Designing an antibody against a Bacteroides PqqD family protein

The target is a PqqD family protein from Bacteroides, or possibly one domain of it. The binding site spans several strands, an adjoining loop and a short helical turn. The binder is an antibody Fv, made of a heavy and a light variable domain. All structures and binding effects here are computed, not measured.

Target sequence: MKIKQGFILHRIGDDYIIMQDGSSNVDFSKVISLNQTSAMLWQEIENKEFDTDSVTEALTSRYDVDNESARRDAQKFIDSLDREGIIE

Starting antibody: VH: QVQLQQSGPRLVRPSQTLSLTCAISGDSVSTILILWSWIRQSPSRGLEWLGRTYYNDRWHNDYAVSVKSRITVNPDTSRNQFTLQLNSVTPEDTALYYCARGYVAKMAFEIWGQGTLVTVSS VL: QSALTQPASVSGSPGQSITISCTGTSSNVGLRSFVSWYQQHPDKAPKVLLYEVSKRASGVSSRFSGSKSGNTASLTISGLQAEDQADYHCSSLASGNQMVFGGGTKLTVL

In silico complex, binder last:
């Protein structure tokens, strides 16, 4: 799986959002909000191929979480991006 | 703590331009993807969003369809404020005008000015 | 005529739960997650209660909750108190980055 071209992570204060890069007005209905953990996962995967195992490892390498819990969270993260049409 | 302080004339004659100012403290008008909006309230129409300005690589505007031909919302970075201009007003533009700060991720109006009652009459 | 339809008034007694509806279309409520709710006391600016259908703004009591079903969003106030007597407005993001409001609901606490 890969992130589609043109999706950019922005940090605004303590918040993180994803929006499509463009020269026109922003379509606010397509802006996605991320928490700090999900923003870290985005930075790990935005420029490379990934799968559930690689996202799980990103979580277990940085947080005190068991592999089963990390895998469930990794799958939830991937599923949310897939629903938004961000993965190809 | 962010606060919005409104100013401007409270009586405007028909066909003239209504101009209001919203001064910002505790934040910058140029903070990326903060939405600076004008909203009005009248007994006949309730709350009505008029338009916004925001910064993302450049300044952008969105305007309500109902007023798009008459409205301008501008930032003023040197005074840390933003303005409303509504041209060619009629008595139907009599309302309580609010400025408000929103945030792209929430699409809600979290901070409001105190309100300015503007009467349009001869 | 408001883009979102709210009842003109609702009433309840202290301690009861009440629900205020906000009905739109698929394009401004049904398919969207950007419904917000505001409380407005007389002579005051509106105050945000909820955003994104069900998320509470900072400092807002858990007595306020939100939901959405089909094209209707709902605000529920549990444990009704006298201070809850106010006007309530819903808002949503519509097509073309437009923001729309409901006509407002006057809540009377009996």
């Amino acid at each position: 799986m890969k992130i589609k071209q043109g999706f950019i992570l922005h940090r605004i204060g303590d918040d993180y959002i994803i929006m499509q890069d463009g020269s026109s007005n922003v379509d606010f209905s397509k802006v996605i909000s991320l928490n700090q953990t999900s923003a870290m996962l985005w930075q790990e995967i935005e420029n490379k191929e990934f799968d559930t195992d690689s996202v799980t490892e990103a979580l277990t390498s940085r947080y005190d979480v068991d592999n089963e819990s990390a895998r469930r969270d990794a799958q939830k993260f991937i599923d949310s991006l897939d629903r938004e049409g961000i993965i190809e | 703590q962010v606060q919005l302080q409104q100013s401007g004339p409270r009586l405007v004659r028909p066909s003239q331009t209504l101009s209001l100012t919203c001064a910002i403290s505790g934040d910058s008008v140029s903070t990326i993807l903060i939405l600076w909006s004008w909203i009005r309230q009248s007994p006949s129409r309730g709350l009505e969003w008029l338009g916004r300005t925001y910064y993302n690589d450049r300044w952008h505007n969105d305007y309500a369809v109902s007023v798009k031909s008459r409205i301008t919302v501008n930032p003023d970075t040197s005074r840390n404020q933003f303005t409303l201009q509504l041209n060619s007003v009629t008595p139907e533009d009599t309302a309580l005008y609010y400025c408000a700060r929103g945030y792209v991720a929430k699409m809600a109006f979290e901070i409001w000015g105190q309100g300015t009652l503007v009467t349009v009459s001869s | 005529q408001s883009a979102l339809t709210q009842p003109a008034s609702v009433s309840g007694s202290p301690g009861q739960s009440i629900t205020i509806s906000c009905t739109g279309t698929s394009s401004n409520v049904g398919l969207r997650s950007f419904v917000s709710w505001y409380q407005q006391h007389p002579d005051k600016a509106p105050k945000v209660l909820l955003y994104e259908v069900s998320k509470r703004a900072s400092g807002v009591s858990s007595r306020f909750s939100g939901s959405k079903s089909g094209n209707t969003a709902s605000l529920t106030i549990s444990g009704l108190q006298a201070e809850d007597q106010a006007d309530y407005h819903c808002s949503s993001l519509a097509s073309g980055n437009q923001m729309v409001f409901g006509g407002g609901t006057k809540l009377t606490v009996l």

Numbering runs sequentially along each chain, not by an antibody scheme. Antibody residues are marked heavy or light. Each design edits the parent sequence, meaning the best so far, and is ranked against it. Edits carry forward only when a design ranks higher.

What does light N97L do? In CDR-L3, the asparagine lies against target F28 and hydrogen-bonds to the backbone of target V26 and F28.

Prediction: The design ranks far lower, and its pose is too uncertain to interpret. Leucine is similar in size but has no amide, so losing those hydrogen bonds is the likely cost.

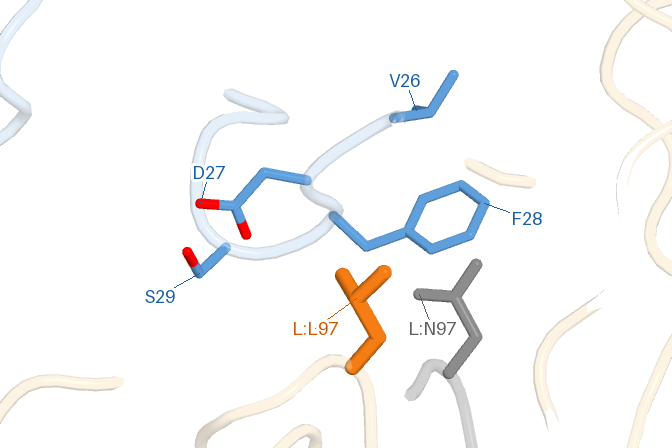
Light N97L beside target V26, D27, F28 and S29, with the old side chain gray, the new one orange and the target residues blue. The close-ups each come from a single predicted structure, whose polar contacts are dashed; the text follows the consensus of the predictions, so the two can differ.

How do heavy Y103A and light L93Y fare together? The tyrosine, in CDR-H3, touches target I12, while the leucine, in CDR-L3, meets target F28 and S29.

Prediction: The ranking is about the same, so neither edit is kept. Heavy A103 has no consistent contact, while light Y93 keeps both neighbors and hydrogen-bonds to the target S29 backbone. Elsewhere, heavy K106 gains a salt bridge with target D15, and light R32 bonds to the backbone of target S29 and V31. Gains and losses may cancel.

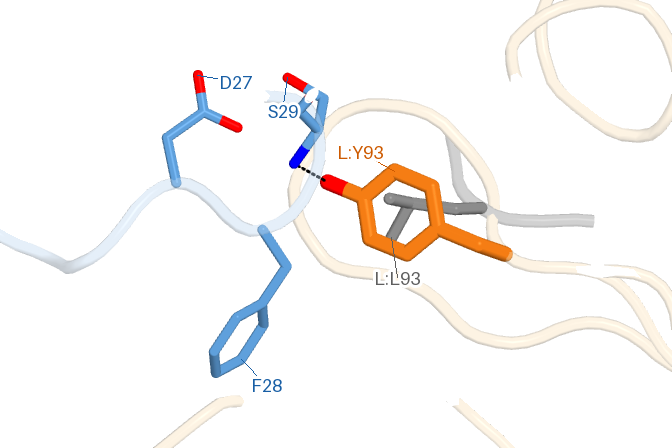
Light L93Y with target D27, F28 and S29.

What follows from heavy Y54R? This CDR-H2 tyrosine rests against target F28.

Prediction: It ranks lower, with no reliable pose. A flexible, charged side chain is probably a poorer partner for the target's phenyl ring.

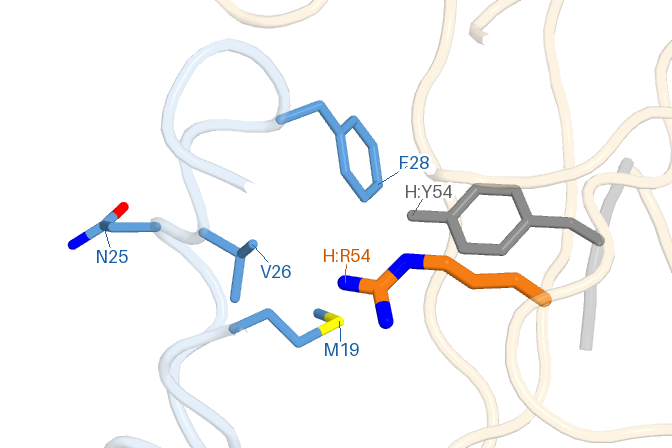
Heavy Y54R near target M19, N25, V26 and F28.

How does light L93T compare? The leucine contacts target F28 and S29.

Prediction: Threonine ranks lower than leucine. The complex cannot be placed with confidence, but a shorter, more polar side chain may cover target F28 less well.

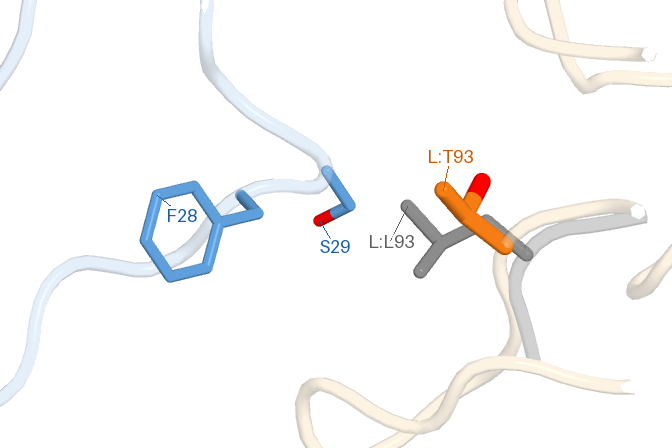
Light L93T beside target F28 and S29.

What happens with heavy N56Y? This CDR-H2 asparagine only grazes target H10, M19 and V26.

Prediction: The design ranks higher and becomes the parent sequence. Tyrosine presses against all three residues and hydrogen-bonds to target H10. Its ring appears to fill space that asparagine leaves open, suiting a patch that mixes nonpolar side chains with a polar histidine.

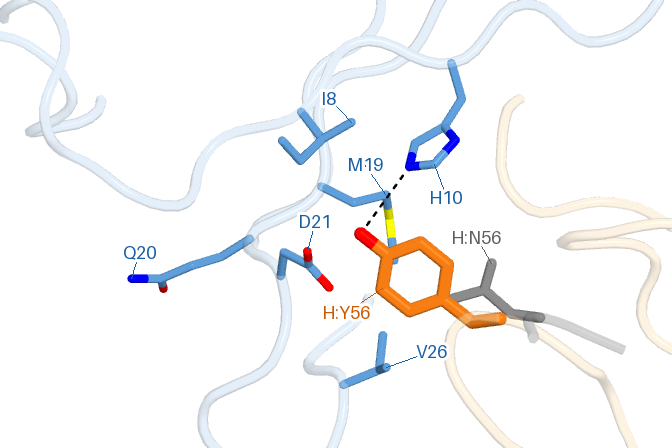
Heavy N56Y among target I8, H10, M19, Q20, D21 and V26.

Where does heavy Y103F rank? In the current parent sequence, the tyrosine touches target I12 and D15 and hydrogen-bonds to the latter.

Prediction: It ranks about level and is not carried forward. Phenylalanine keeps both contacts without the hydrogen bond, suggesting that the hydroxyl adds little.

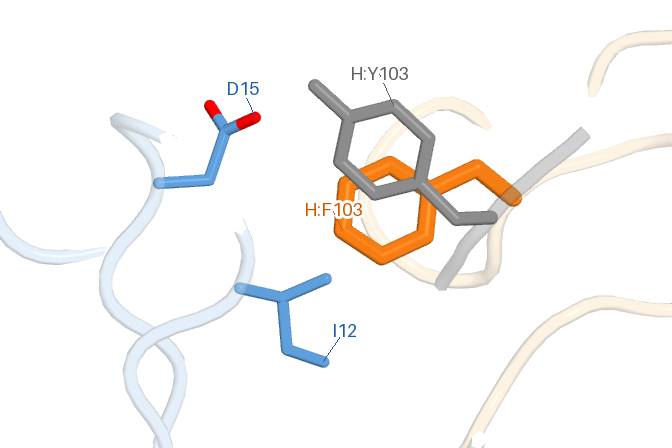
Heavy Y103F with target I12 and D15.

What is the effect of heavy Y54D? The tyrosine now lies against both target V26 and F28.

Prediction: This design ranks far lower and yields no dependable pose. Aspartate removes the ring and brings a charge to a nonpolar patch, where shedding its surrounding water would probably be costly.

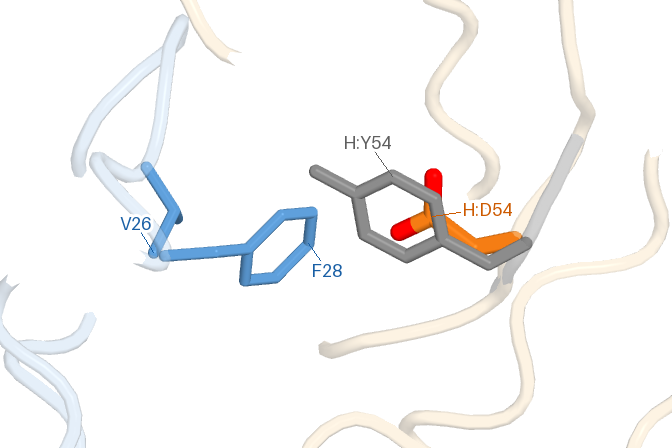
Heavy Y54D next to target V26 and F28.

How does heavy R58K fare? The arginine, in CDR-H2, makes only glancing contact with target N25.

Prediction: The ranking hardly moves, and arginine stays. Lysine just brushes target S24. With so little contact, either positive side chain seems acceptable.

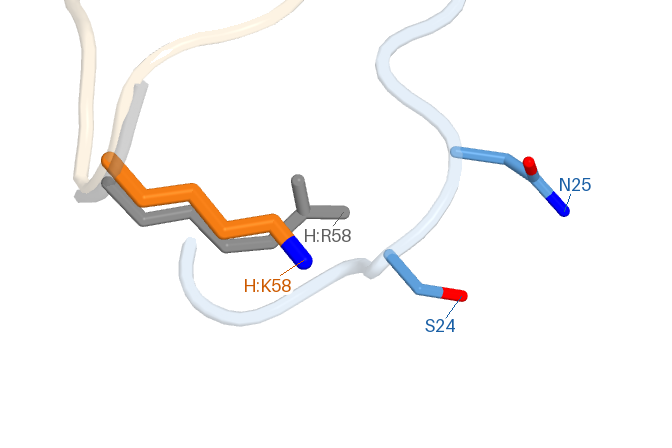
Heavy R58K near target S24 and N25.

What comes of pairing heavy Y56F with light L31K? The tyrosine contacts target H10, M19 and V26 and hydrogen-bonds to the histidine. The leucine, in CDR-L1, touches target S29.

Prediction: The pair ranks lower. Heavy F56 keeps those neighbors and adds target D21 but loses the hydrogen bond, while light K31 finds no lasting contact. The missing hydroxyl, the lost leucine contact or both could be responsible.

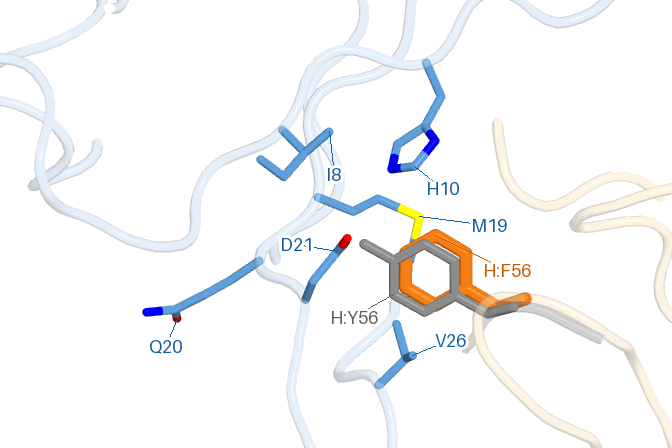
Heavy Y56F among target I8, H10, M19, Q20, D21 and V26.

What does heavy Y54L do? The tyrosine ring spans target V26 and F28.

Prediction: Leucine ranks lower. It reaches only target F28, and heavy Y103 also loses its contact and hydrogen bond with target D15. Taken with the arginine and aspartate results, this suggests that the position needs the breadth of a ring as well as nonpolar surface.

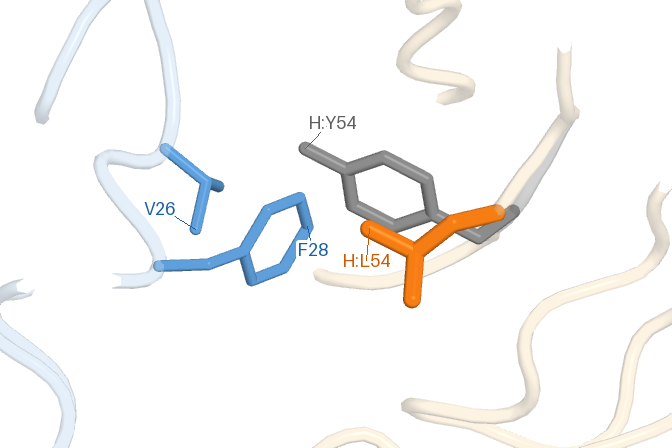
Heavy Y54L beside target V26 and F28.

How do heavy D57S and heavy K106R fare together? The aspartate, in CDR-H2, sits near the likewise negative target D21. The lysine, in CDR-H3, scarcely reaches target D15.

Prediction: Together they rank higher, and both enter the parent sequence. Heavy S57 rests against target G22, and heavy R106 forms a salt bridge with target D15. Heavy Y56 gains contacts with target Q20 and D21, including a hydrogen bond to the backbone of the former. Heavy Y103 loses contact with target D15, and light L93 with target S29. Relieving one repulsion and adding one attraction plausibly suits these acidic target residues, though neither edit can be credited alone.

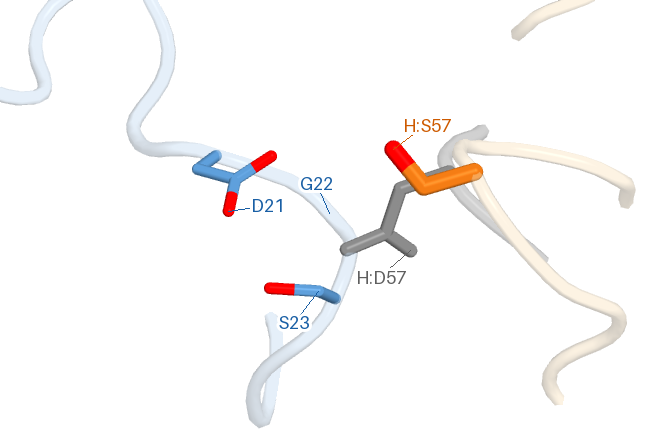
Heavy D57S with target D21, G22 and S23.

Where does light L93I rank? The leucine's one contact is now target F28.

Prediction: It ranks lower than the parent sequence. Isoleucine still touches target F28, but heavy L35 no longer does. Like threonine, isoleucine branches close to the backbone, which may disturb the fit around that ring.

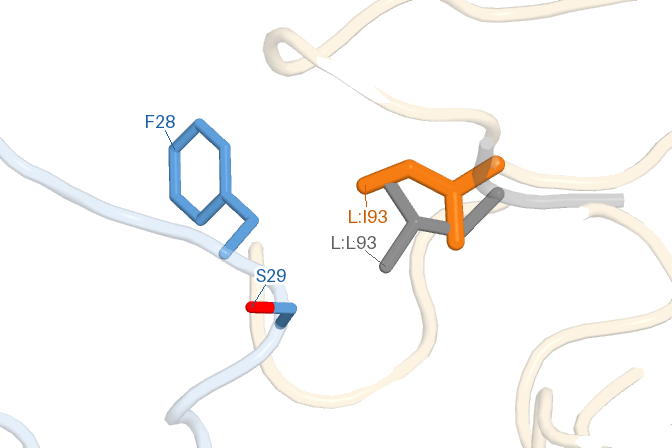
Light L93I next to target F28 and S29.

What happens when heavy I32Y accompanies heavy Y56T? The isoleucine, in CDR-H1, only skims target H10. The tyrosine covers target H10, M19, Q20, D21, G22 and V26, hydrogen-bonding to the histidine and the glutamine's backbone.

Prediction: The combination ranks far lower. Heavy Y32 touches and hydrogen-bonds to target H10, but heavy T56 merely grazes target V26. Heavy S57 and H60 lose their contacts with target G22, and heavy V104 with target M19, although light L93 regains target S29. A new link to the histidine apparently cannot replace the broad coverage of heavy Y56, but the two edits are not tested separately.

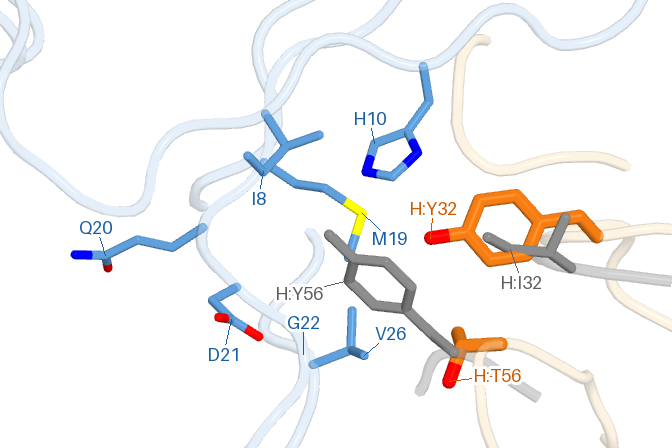
Heavy Y56T and heavy I32Y among target I8, H10, M19, Q20, D21, G22 and V26.

How does heavy L33K with heavy V104L compare? The leucine, in CDR-H1, lies against target H10, I12 and M19. The valine, in CDR-H3, meets target M19 and F28.

Prediction: Against the parent sequence, this ranks far lower. Heavy K33 touches and hydrogen-bonds to target H10 but loses the other two contacts, while heavy L104 keeps both of valine's. Target D15 gains a salt bridge with light K55 and loses contact with heavy A105. Replacing nonpolar packing with a charge is a plausible cause, though the bulkier heavy L104 may contribute.

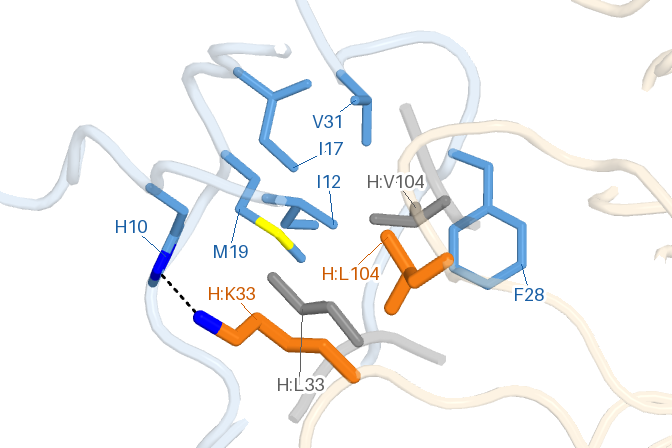
Heavy V104L and heavy L33K with target H10, I12, I17, M19, F28 and V31.

What is the effect of heavy Y103S? The tyrosine now touches only target I12.

Prediction: Serine ranks higher and is kept. It makes only faint contact with target I12, while heavy R106 now packs against target D15 in addition to their salt bridge. A smaller neighbor may let the arginine settle, although the contacts do not fully explain the gain. The earlier alanine design, which ranks level, lacks this arginine and carries a second edit.

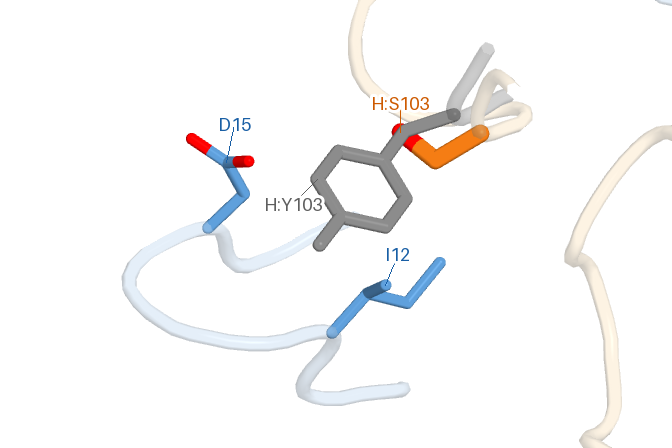
Heavy Y103S beside target I12 and D15.

The best design overall carries heavy N56Y, D57S, Y103S and K106R. It ranks far higher than the starting antibody, and its interface is predicted with confidence.

Final antibody: VH: QVQLQQSGPRLVRPSQTLSLTCAISGDSVSTILILWSWIRQSPSRGLEWLGRTYYYSRWHNDYAVSVKSRITVNPDTSRNQFTLQLNSVTPEDTALYYCARGSVARMAFEIWGQGTLVTVSS VL: QSALTQPASVSGSPGQSITISCTGTSSNVGLRSFVSWYQQHPDKAPKVLLYEVSKRASGVSSRFSGSKSGNTASLTISGLQAEDQADYHCSSLASGNQMVFGGGTKLTVL

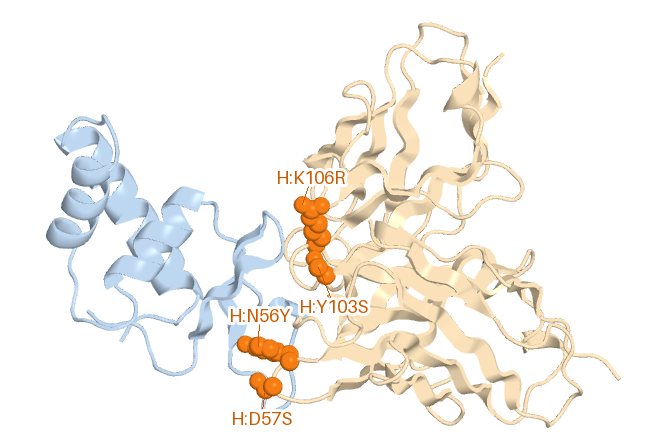
The whole final complex, with the target pale blue, the antibody pale orange and the side chains that differ from the start as orange spheres.

The predictions favor a binder that surrounds target F28, here with heavy L35, R52, Y54, V104 and M107 and light L93 and N97. Within this group, they prefer an aromatic ring at heavy 54, leucine over threonine or isoleucine at light 93, and an amide at light 97 to bond with the target backbone. Around target H10 and M19, they favor tyrosine at heavy 56 and, on evidence from paired edits, leucine at heavy 33 with valine at heavy 104.

Near the acidic target D21 and D15, the favored combination is a neutral serine at heavy 57 and arginine at heavy 106, with a small serine at heavy 103. The predictions argue against putting charges on the nonpolar patches, setting like charges side by side, or shrinking the rings at heavy 54 and 56.